# Substitutions in a minibinder against copper resistance protein C

Target, copper resistance protein C from Methylococcales: MATKRLLLFWLATLLPLWAQAHAILVEANPAPKSVIKVSEAPREIWLRFDAGVGERYLALAVIDRSRKKRVDAKDADRDFTDPSIVRASFKEPLQPGKYMVRYRVQSADTHIITGRFQFTVVEDDQ

Starting binder, 74 residues: MSREEARRRLYEFLRRDPEKFERYREAYLEFVRQNGKEPPSEERVTLDVLLTMAIAADVPEEELEAEYRVVDEA

Predicted structure:
Amino acid sequence: MATKRLLLFWLATLLPLWAQAHAILVEANPAPKSVIKVSEAPREIWLRFDAGVGERYLALAVIDRSRKKRVDAKDADRDFTDPSIVRASFKEPLQPGKYMVRYRVQSADTHIITGRFQFTVVEDDQ
Amino acid sequence: MSREEARRRLYEFLRRDPEKFERYREAYLEFVRQNGKEPPSEERVTLDVLLTMAIAADVPEEELEAEYRVVDEA
Repeated sequence: MATKRLLLFWLATLLPLWAQAHAILVEANPAPKSVIKVSEAPREIWLRFDAGVGERYLALAVIDRSRKKRVDAKDADRDFTDPSIVRASFKEPLQPGKYMVRYRVQSADTHIITGRFQFTVVEDDQ
Repeated sequence: MSREEARRRLYEFLRRDPEKFERYREAYLEFVRQNGKEPPSEERVTLDVLLTMAIAADVPEEELEAEYRVVDEA
């Protein structure tokens, strides 16, 4: 049996190397693609990465896509005790709607990690 | 939107708050130094900082997404 698949693996890693230099988002609340009842919606967002991030080089924004407005308080900061966690507060309780999260952080290997995801807030059942 | 226009809009954002640009740039380079790494080119640092400032500021999503696509593909 030839190991030609191992050669193709090596070729594949050459093309995307600089496009895939990243620490990975491993957990978030609100979570990517989640649907949250408005009564259970959190008053803050946090993102956890698989490595520590830079303390002073970070951005985290949450946009209410339904109302086309930013809803985070522009207070994104690294967690006090866990350097892999970034938090931001919401200015007001989240309303039902679709939300976009965008982030840019600097990982411990110094590469910039950027990404986006969505979550949805829905009315409670009556 | 062209690459030249996207860069012009990002540099216009720099002119709105040069002190914030310098704080982000200093933070970027300080973290690189603390981890014993070499920084990327001055141009790359500038673009990365401007993109981060765009997300950190109250920039409309449409402008932010267009700038993302242009710089992320560079």

The site spanned target strands and loops. Binder helix 2 lay against the target's Arg56, Tyr57 and Gln106–Thr110 turn, helix 3 against its Tyr57, Arg70 and Arg104, and helix 4 against its Arg102, Thr114 and Arg116. All structures and binding effects reported here were predicted, not measured.

Each mutant was made from, and compared with, the best design so far. All substitutions were in the binder.

## A57F/E61R/L64E

A57F/E61R/L64E likely made a far looser binder than the start. No reliable complex emerged. Binder Glu61 had paired with target Arg65, and binder Leu64 had rested on target Arg102. Charge reversal, lost hydrophobic contact or added bulk at loop position 57 could each have contributed.

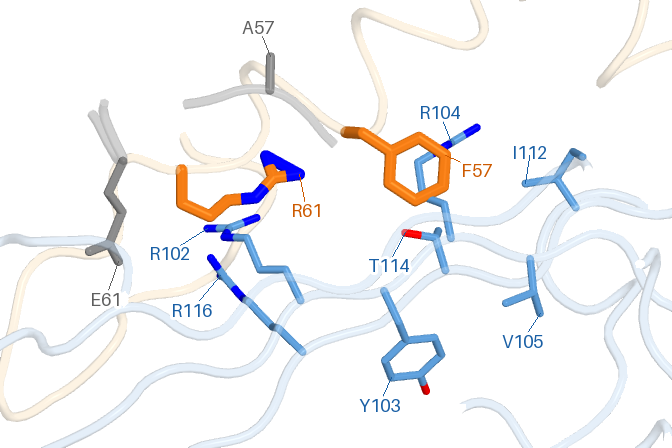
E61R and A57F, laid onto the earlier design's pose near target Arg102, Arg104 and Arg116, with old side chains gray, new ones orange and target residues blue. The close-ups each come from a single predicted structure, whose polar contacts are dashed; a bond that most other predictions lack is treated as absent in the text.

## Y28F/E61D

For Y28F/E61D, the predicted result was a large loss in binding, again without a dependable pose. Binder Tyr28 had lain against target Tyr57 and Ile112. Either removing its hydroxyl or shortening the acid that reached target Arg65 may have mattered.

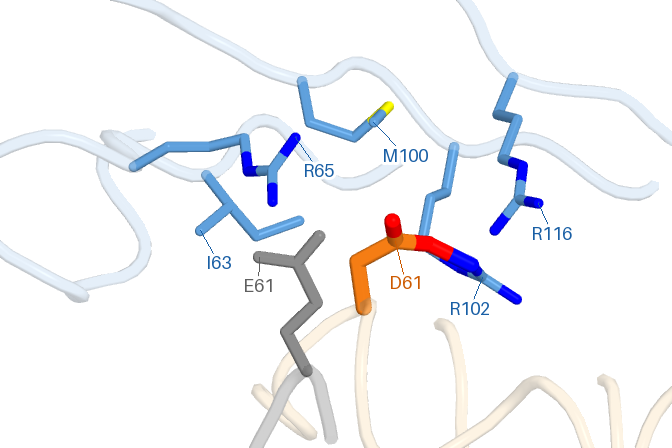
E61D near target Arg65, Arg102 and Arg116.

## K37N

K37N was likely very detrimental to binding, and the mutant could not be placed with confidence. Binder Lys37 had reached from a loop to target Thr110, a contact the shorter, uncharged asparagine may have been unable to make.

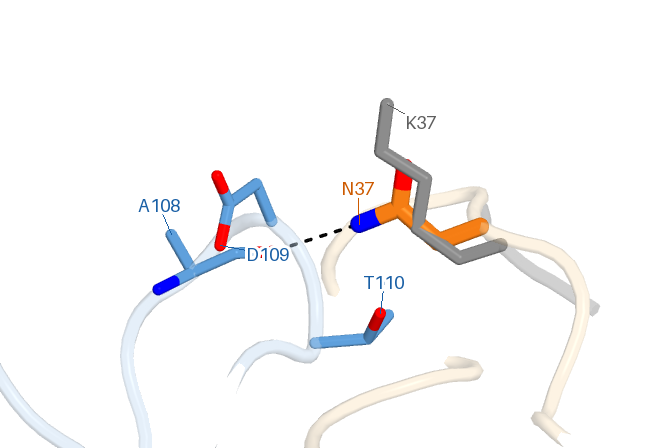
K37N beside target Ala108, Asp109 and Thr110.

## Y24H/N35S/V49Y

Y24H/N35S/V49Y likely loosened binding. Binder His24 lacked tyrosine's hydrogen bond to the target Leu58 backbone, and binder Ser35 only grazed target Thr110. Binder Tyr49 packed against target Tyr57, but that residue lost its hydrogen bonds to binder Asp48 and Thr52, suggesting an unfavorable rearrangement.

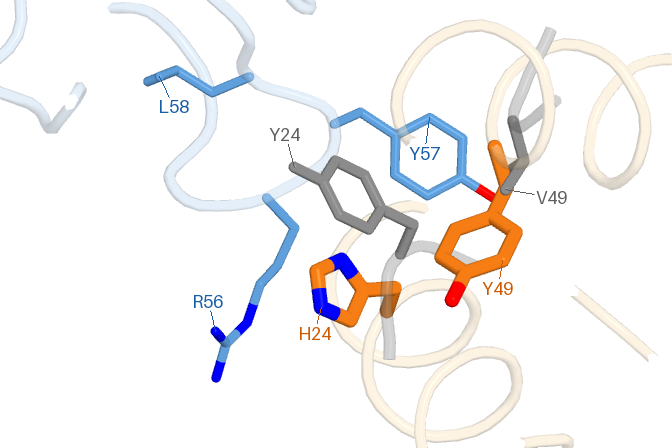
Y24H and V49Y near target Arg56, Tyr57 and Leu58.

## V32Y

V32Y gave a predicted gain in binding and became the best design so far. Like valine, binder Tyr32 rested on target Thr110, while binder Asn35 and Lys37 gained hydrogen bonds to the backbone of target Ala108 and Asp109. The larger ring may have seated helix 2 better against this turn, outweighing lost contacts between helix 4 and target Arg102.

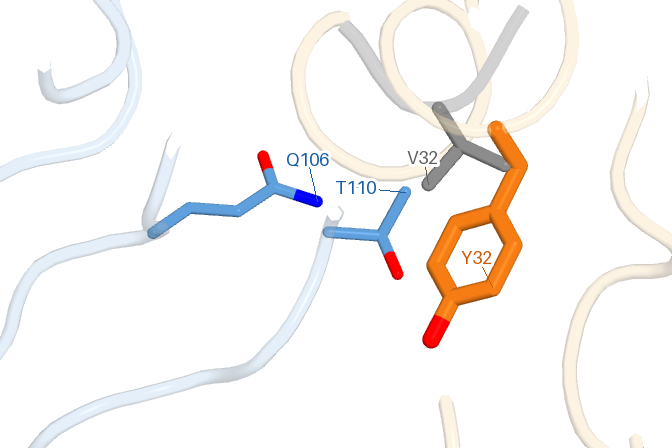
V32Y beside target Gln106 and Thr110.

## Y24W/A27D/L51K

Y24W/A27D/L51K was likely detrimental to binding. Binder Asp27 formed a salt bridge with target Arg56, but binder Lys51 put a positive charge beside target Arg104, where leucine had packed. That repulsion may have outweighed the new pairing. Binder Trp24 also lacked the hydrogen bond to target Leu58.

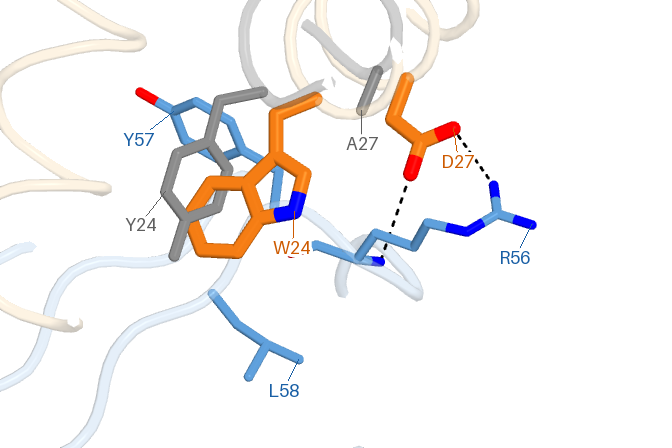
Y24W and A27D near target Arg56, Tyr57 and Leu58.

## Y68F

Y68F likely made a much looser binder. On helix 4, Tyr68 had lain against target Thr114 and Arg116, whereas phenylalanine moved to target Arg102. Binder Ile55 and Ala56 also lost contacts, suggesting that the hydroxyl helped position more than its own ring.

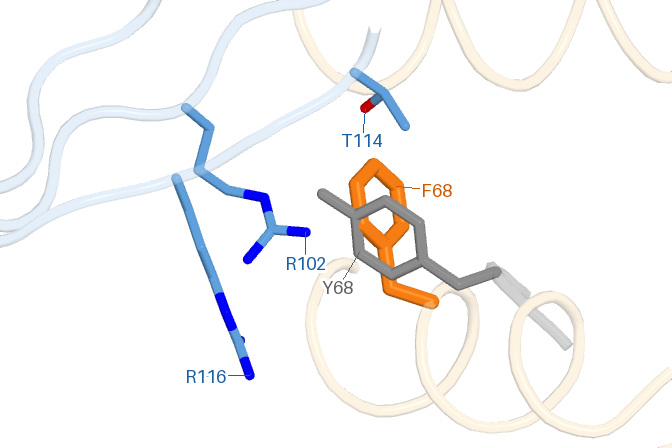
Y68F among target Arg102, Thr114 and Arg116.

## V49I/A56V

The modelled result for V49I/A56V was a large loss in binding. Binder Ile49 gained a backbone hydrogen bond to target Tyr57, but binder Val56 lost alanine's packing on target Ala59. Hydrogen bonds from binder Tyr24 and Asn35 also disappeared, so the added bulk on helix 3 may have shifted the binder.

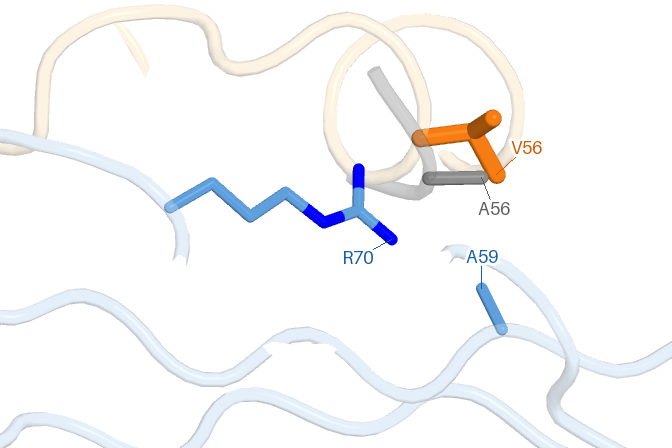
A56V near target Ala59 and Arg70.

## Y24K/F31A/R69A

Y24K/F31A/R69A was likely beneficial for binding and was carried forward. Binder Lys24 stayed on target Tyr57 without the bond to target Leu58. Binder Ala31 gave up phenylalanine's broad contact around target Gln106–Ala108, touching only target Thr110, and position 69 had no lasting contact. Binder Val49 packed on target Tyr57 and binder Glu65 regained its salt bridge to target Arg102, but the contacts did not clearly explain the gain.

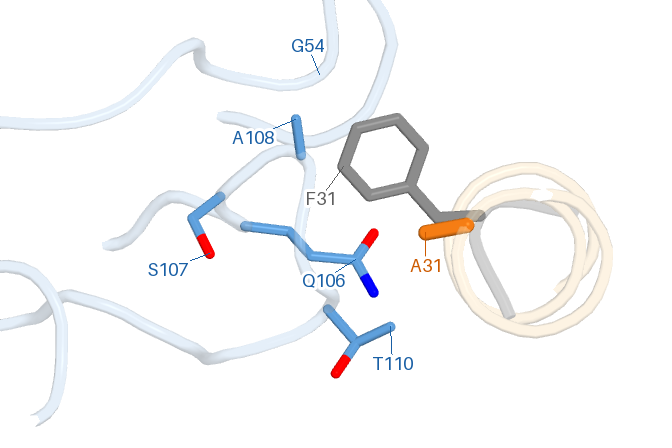
F31A near target Gly54, Gln106, Ser107, Ala108 and Thr110.

## E26R/Y68F

E26R/Y68F likely weakened binding relative to the new best design. Binder position 26 had no persistent target contact with either side chain. Binder Tyr68 had been packed against and hydrogen-bonded to target Thr114, and phenylalanine gave up both for target Arg102, making it the likelier cause.

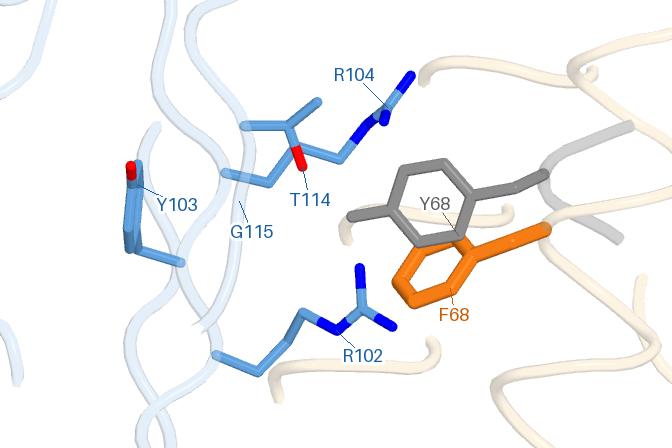
Y68F near target Arg102, Arg104 and Thr114.

## V49Q/A56L

V49Q/A56L produced a large predicted loss in binding and no trustworthy pose. Both binder positions had made backbone hydrogen bonds, Val49 to target Tyr57 and Ala56 to target Arg70. Polar glutamine may have suited the tyrosine ring poorly, or leucine may have crowded the end of helix 3.

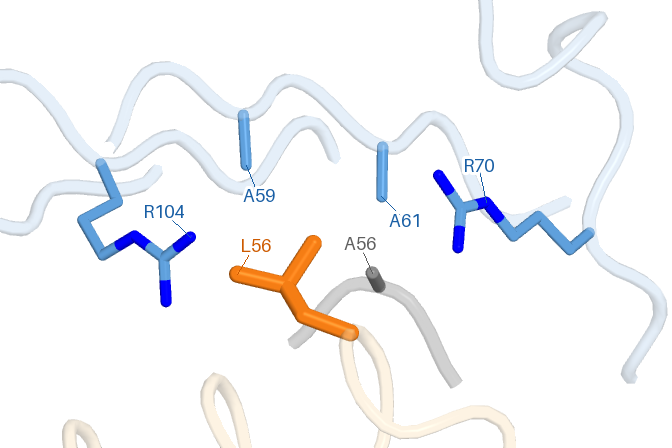
A56L near target Ala59, Ala61, Arg70 and Arg104.

## A31M/Y32Q/L64Y

A31M/Y32Q/L64Y was likely very harmful to binding. Binder Met31 extended to target Gln106 and Ala108, and binder Gln32 stayed on target Thr110. Binder Tyr64 reached target Ile63 and Arg70, while binder Glu65 and Tyr68 lost contacts. Displacement of helix 4 or removal of the ring at position 32 could have been responsible.

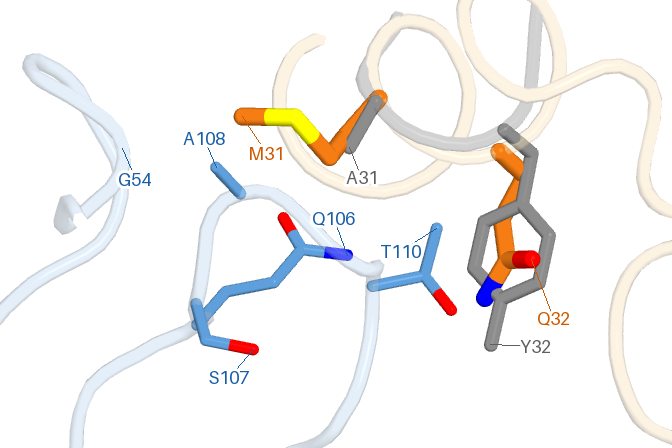
A31M and Y32Q near target Gln106, Ala108 and Thr110.

## Y68F in the Lys24 background

Y68F alone likely made a looser binder than the best design so far. Binder Phe68 left target Thr114 and only brushed target Arg102, which lost its salt bridge to binder Glu65. The hydroxyl's removal therefore seemed sufficient to explain the earlier E26R/Y68F result.

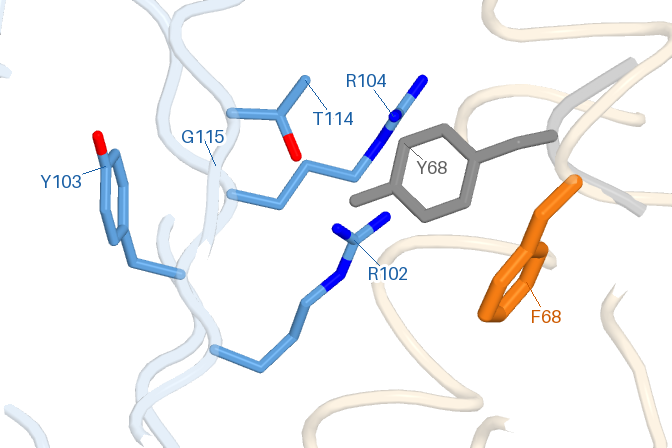
Y68F beside target Arg102, Tyr103 and Thr114.

## R9A

Predicted binding of R9A was about level with the best design so far, which was retained. Position 9, on binder helix 1, made no lasting target contact before or after. Binder Tyr68 lost its packing on target Thr114, with no evident cost.

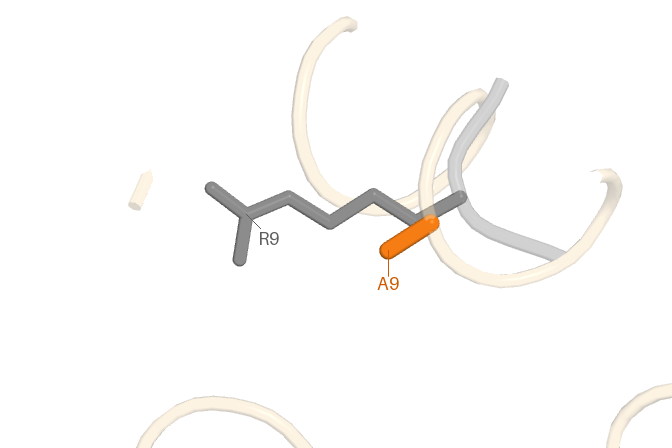
R9A, with no target residue near enough to be drawn.

## A27L/L51F/A56V

A27L/L51F/A56V was likely strongly detrimental to binding. Binder Leu27 extended from target Arg56 to Tyr57, binder Phe51 stayed on target Arg104, and binder Val56 added packing on target Ala59, Ala61 and Arg70. However, binder Lys24 and Val49 lost contacts with target Tyr57, and binder Glu65 lost target Arg102. The larger side chains may have displaced more useful interactions.

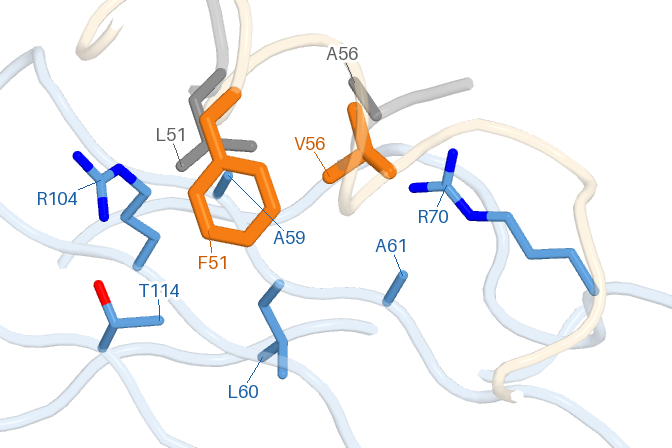
A56V and L51F near target Ala59, Ala61, Arg70 and Arg104.

## A31F/I55T

A31F/I55T likely made a tighter binder and was kept. Restored binder Phe31 covered target Val53, Gly54 and Gln106–Ala108 as well as Thr110. Binder Thr55 retained isoleucine's contacts with target Ala59 and Arg104, added packing on target Arg102 and Tyr103, and made a backbone hydrogen bond to that Arg102. The smaller side chain may have let helix 3 settle closer, although neither substitution was examined alone.

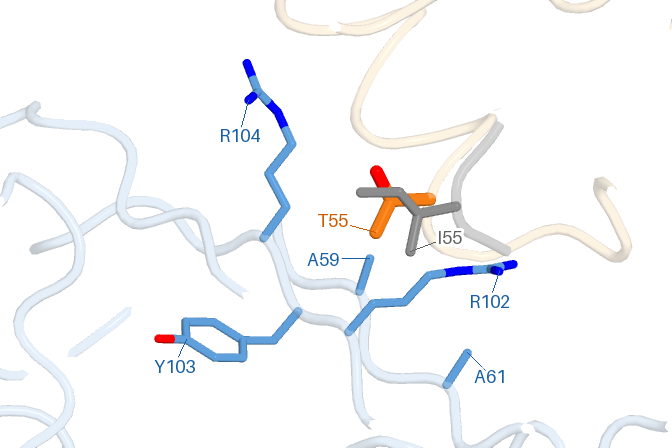
I55T among target Ala59, Arg102, Tyr103 and Arg104.

## Final design

The best design overall differed from the start by Y24K/V32Y/I55T/R69A. It was predicted to bind far better, with a confidently modelled interface.

Final sequence: MSREEARRRLYEFLRRDPEKFERKREAYLEFYRQNGKEPPSEERVTLDVLLTMATAADVPEEELEAEYAVVDEA

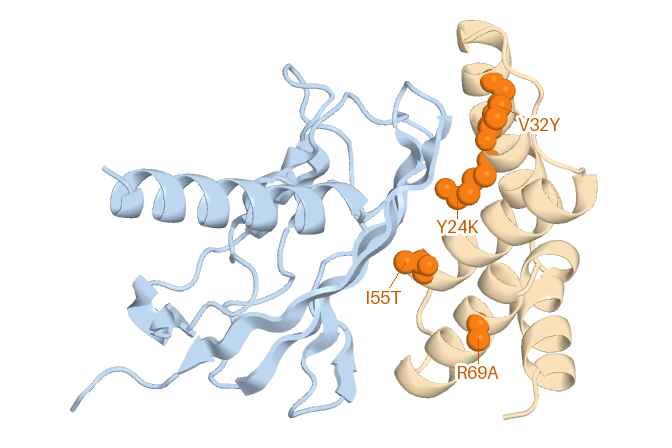
The final complex, with the target pale blue, the binder pale orange and side chains differing from the start as orange spheres.

## What the target wants from a binder

On binder helix 2, the predictions favored aromatic side chains: Tyr28 against target Tyr57 and Ile112, Phe31 across the Gly54 and Gln106–Ala108 region, and Tyr32 on target Thr110. Only Tyr32 was an isolated gain, and alanine was tolerated at position 31 in combination. Binder Asn35 and the long Lys37 supplied hydrogen bonds to the target's Ala108–Thr110 turn.

The arginine-rich strands were matched by binder Asp48, Asp58 and Glu65, pairing with target Arg104, Arg70 and Arg116, respectively. The predictions also favored compact binder residues at Val49, Thr52, Thr55 and Ala56, leucines at 51 and 64 against arginine side chains, and Tyr68 against target Thr114.

They argued most directly against replacing binder Lys37 with asparagine or Tyr68 with phenylalanine. Added bulk at position 56 and positive charge at 51 or 61 also appeared unfavorable, although these were seen only alongside other substitutions.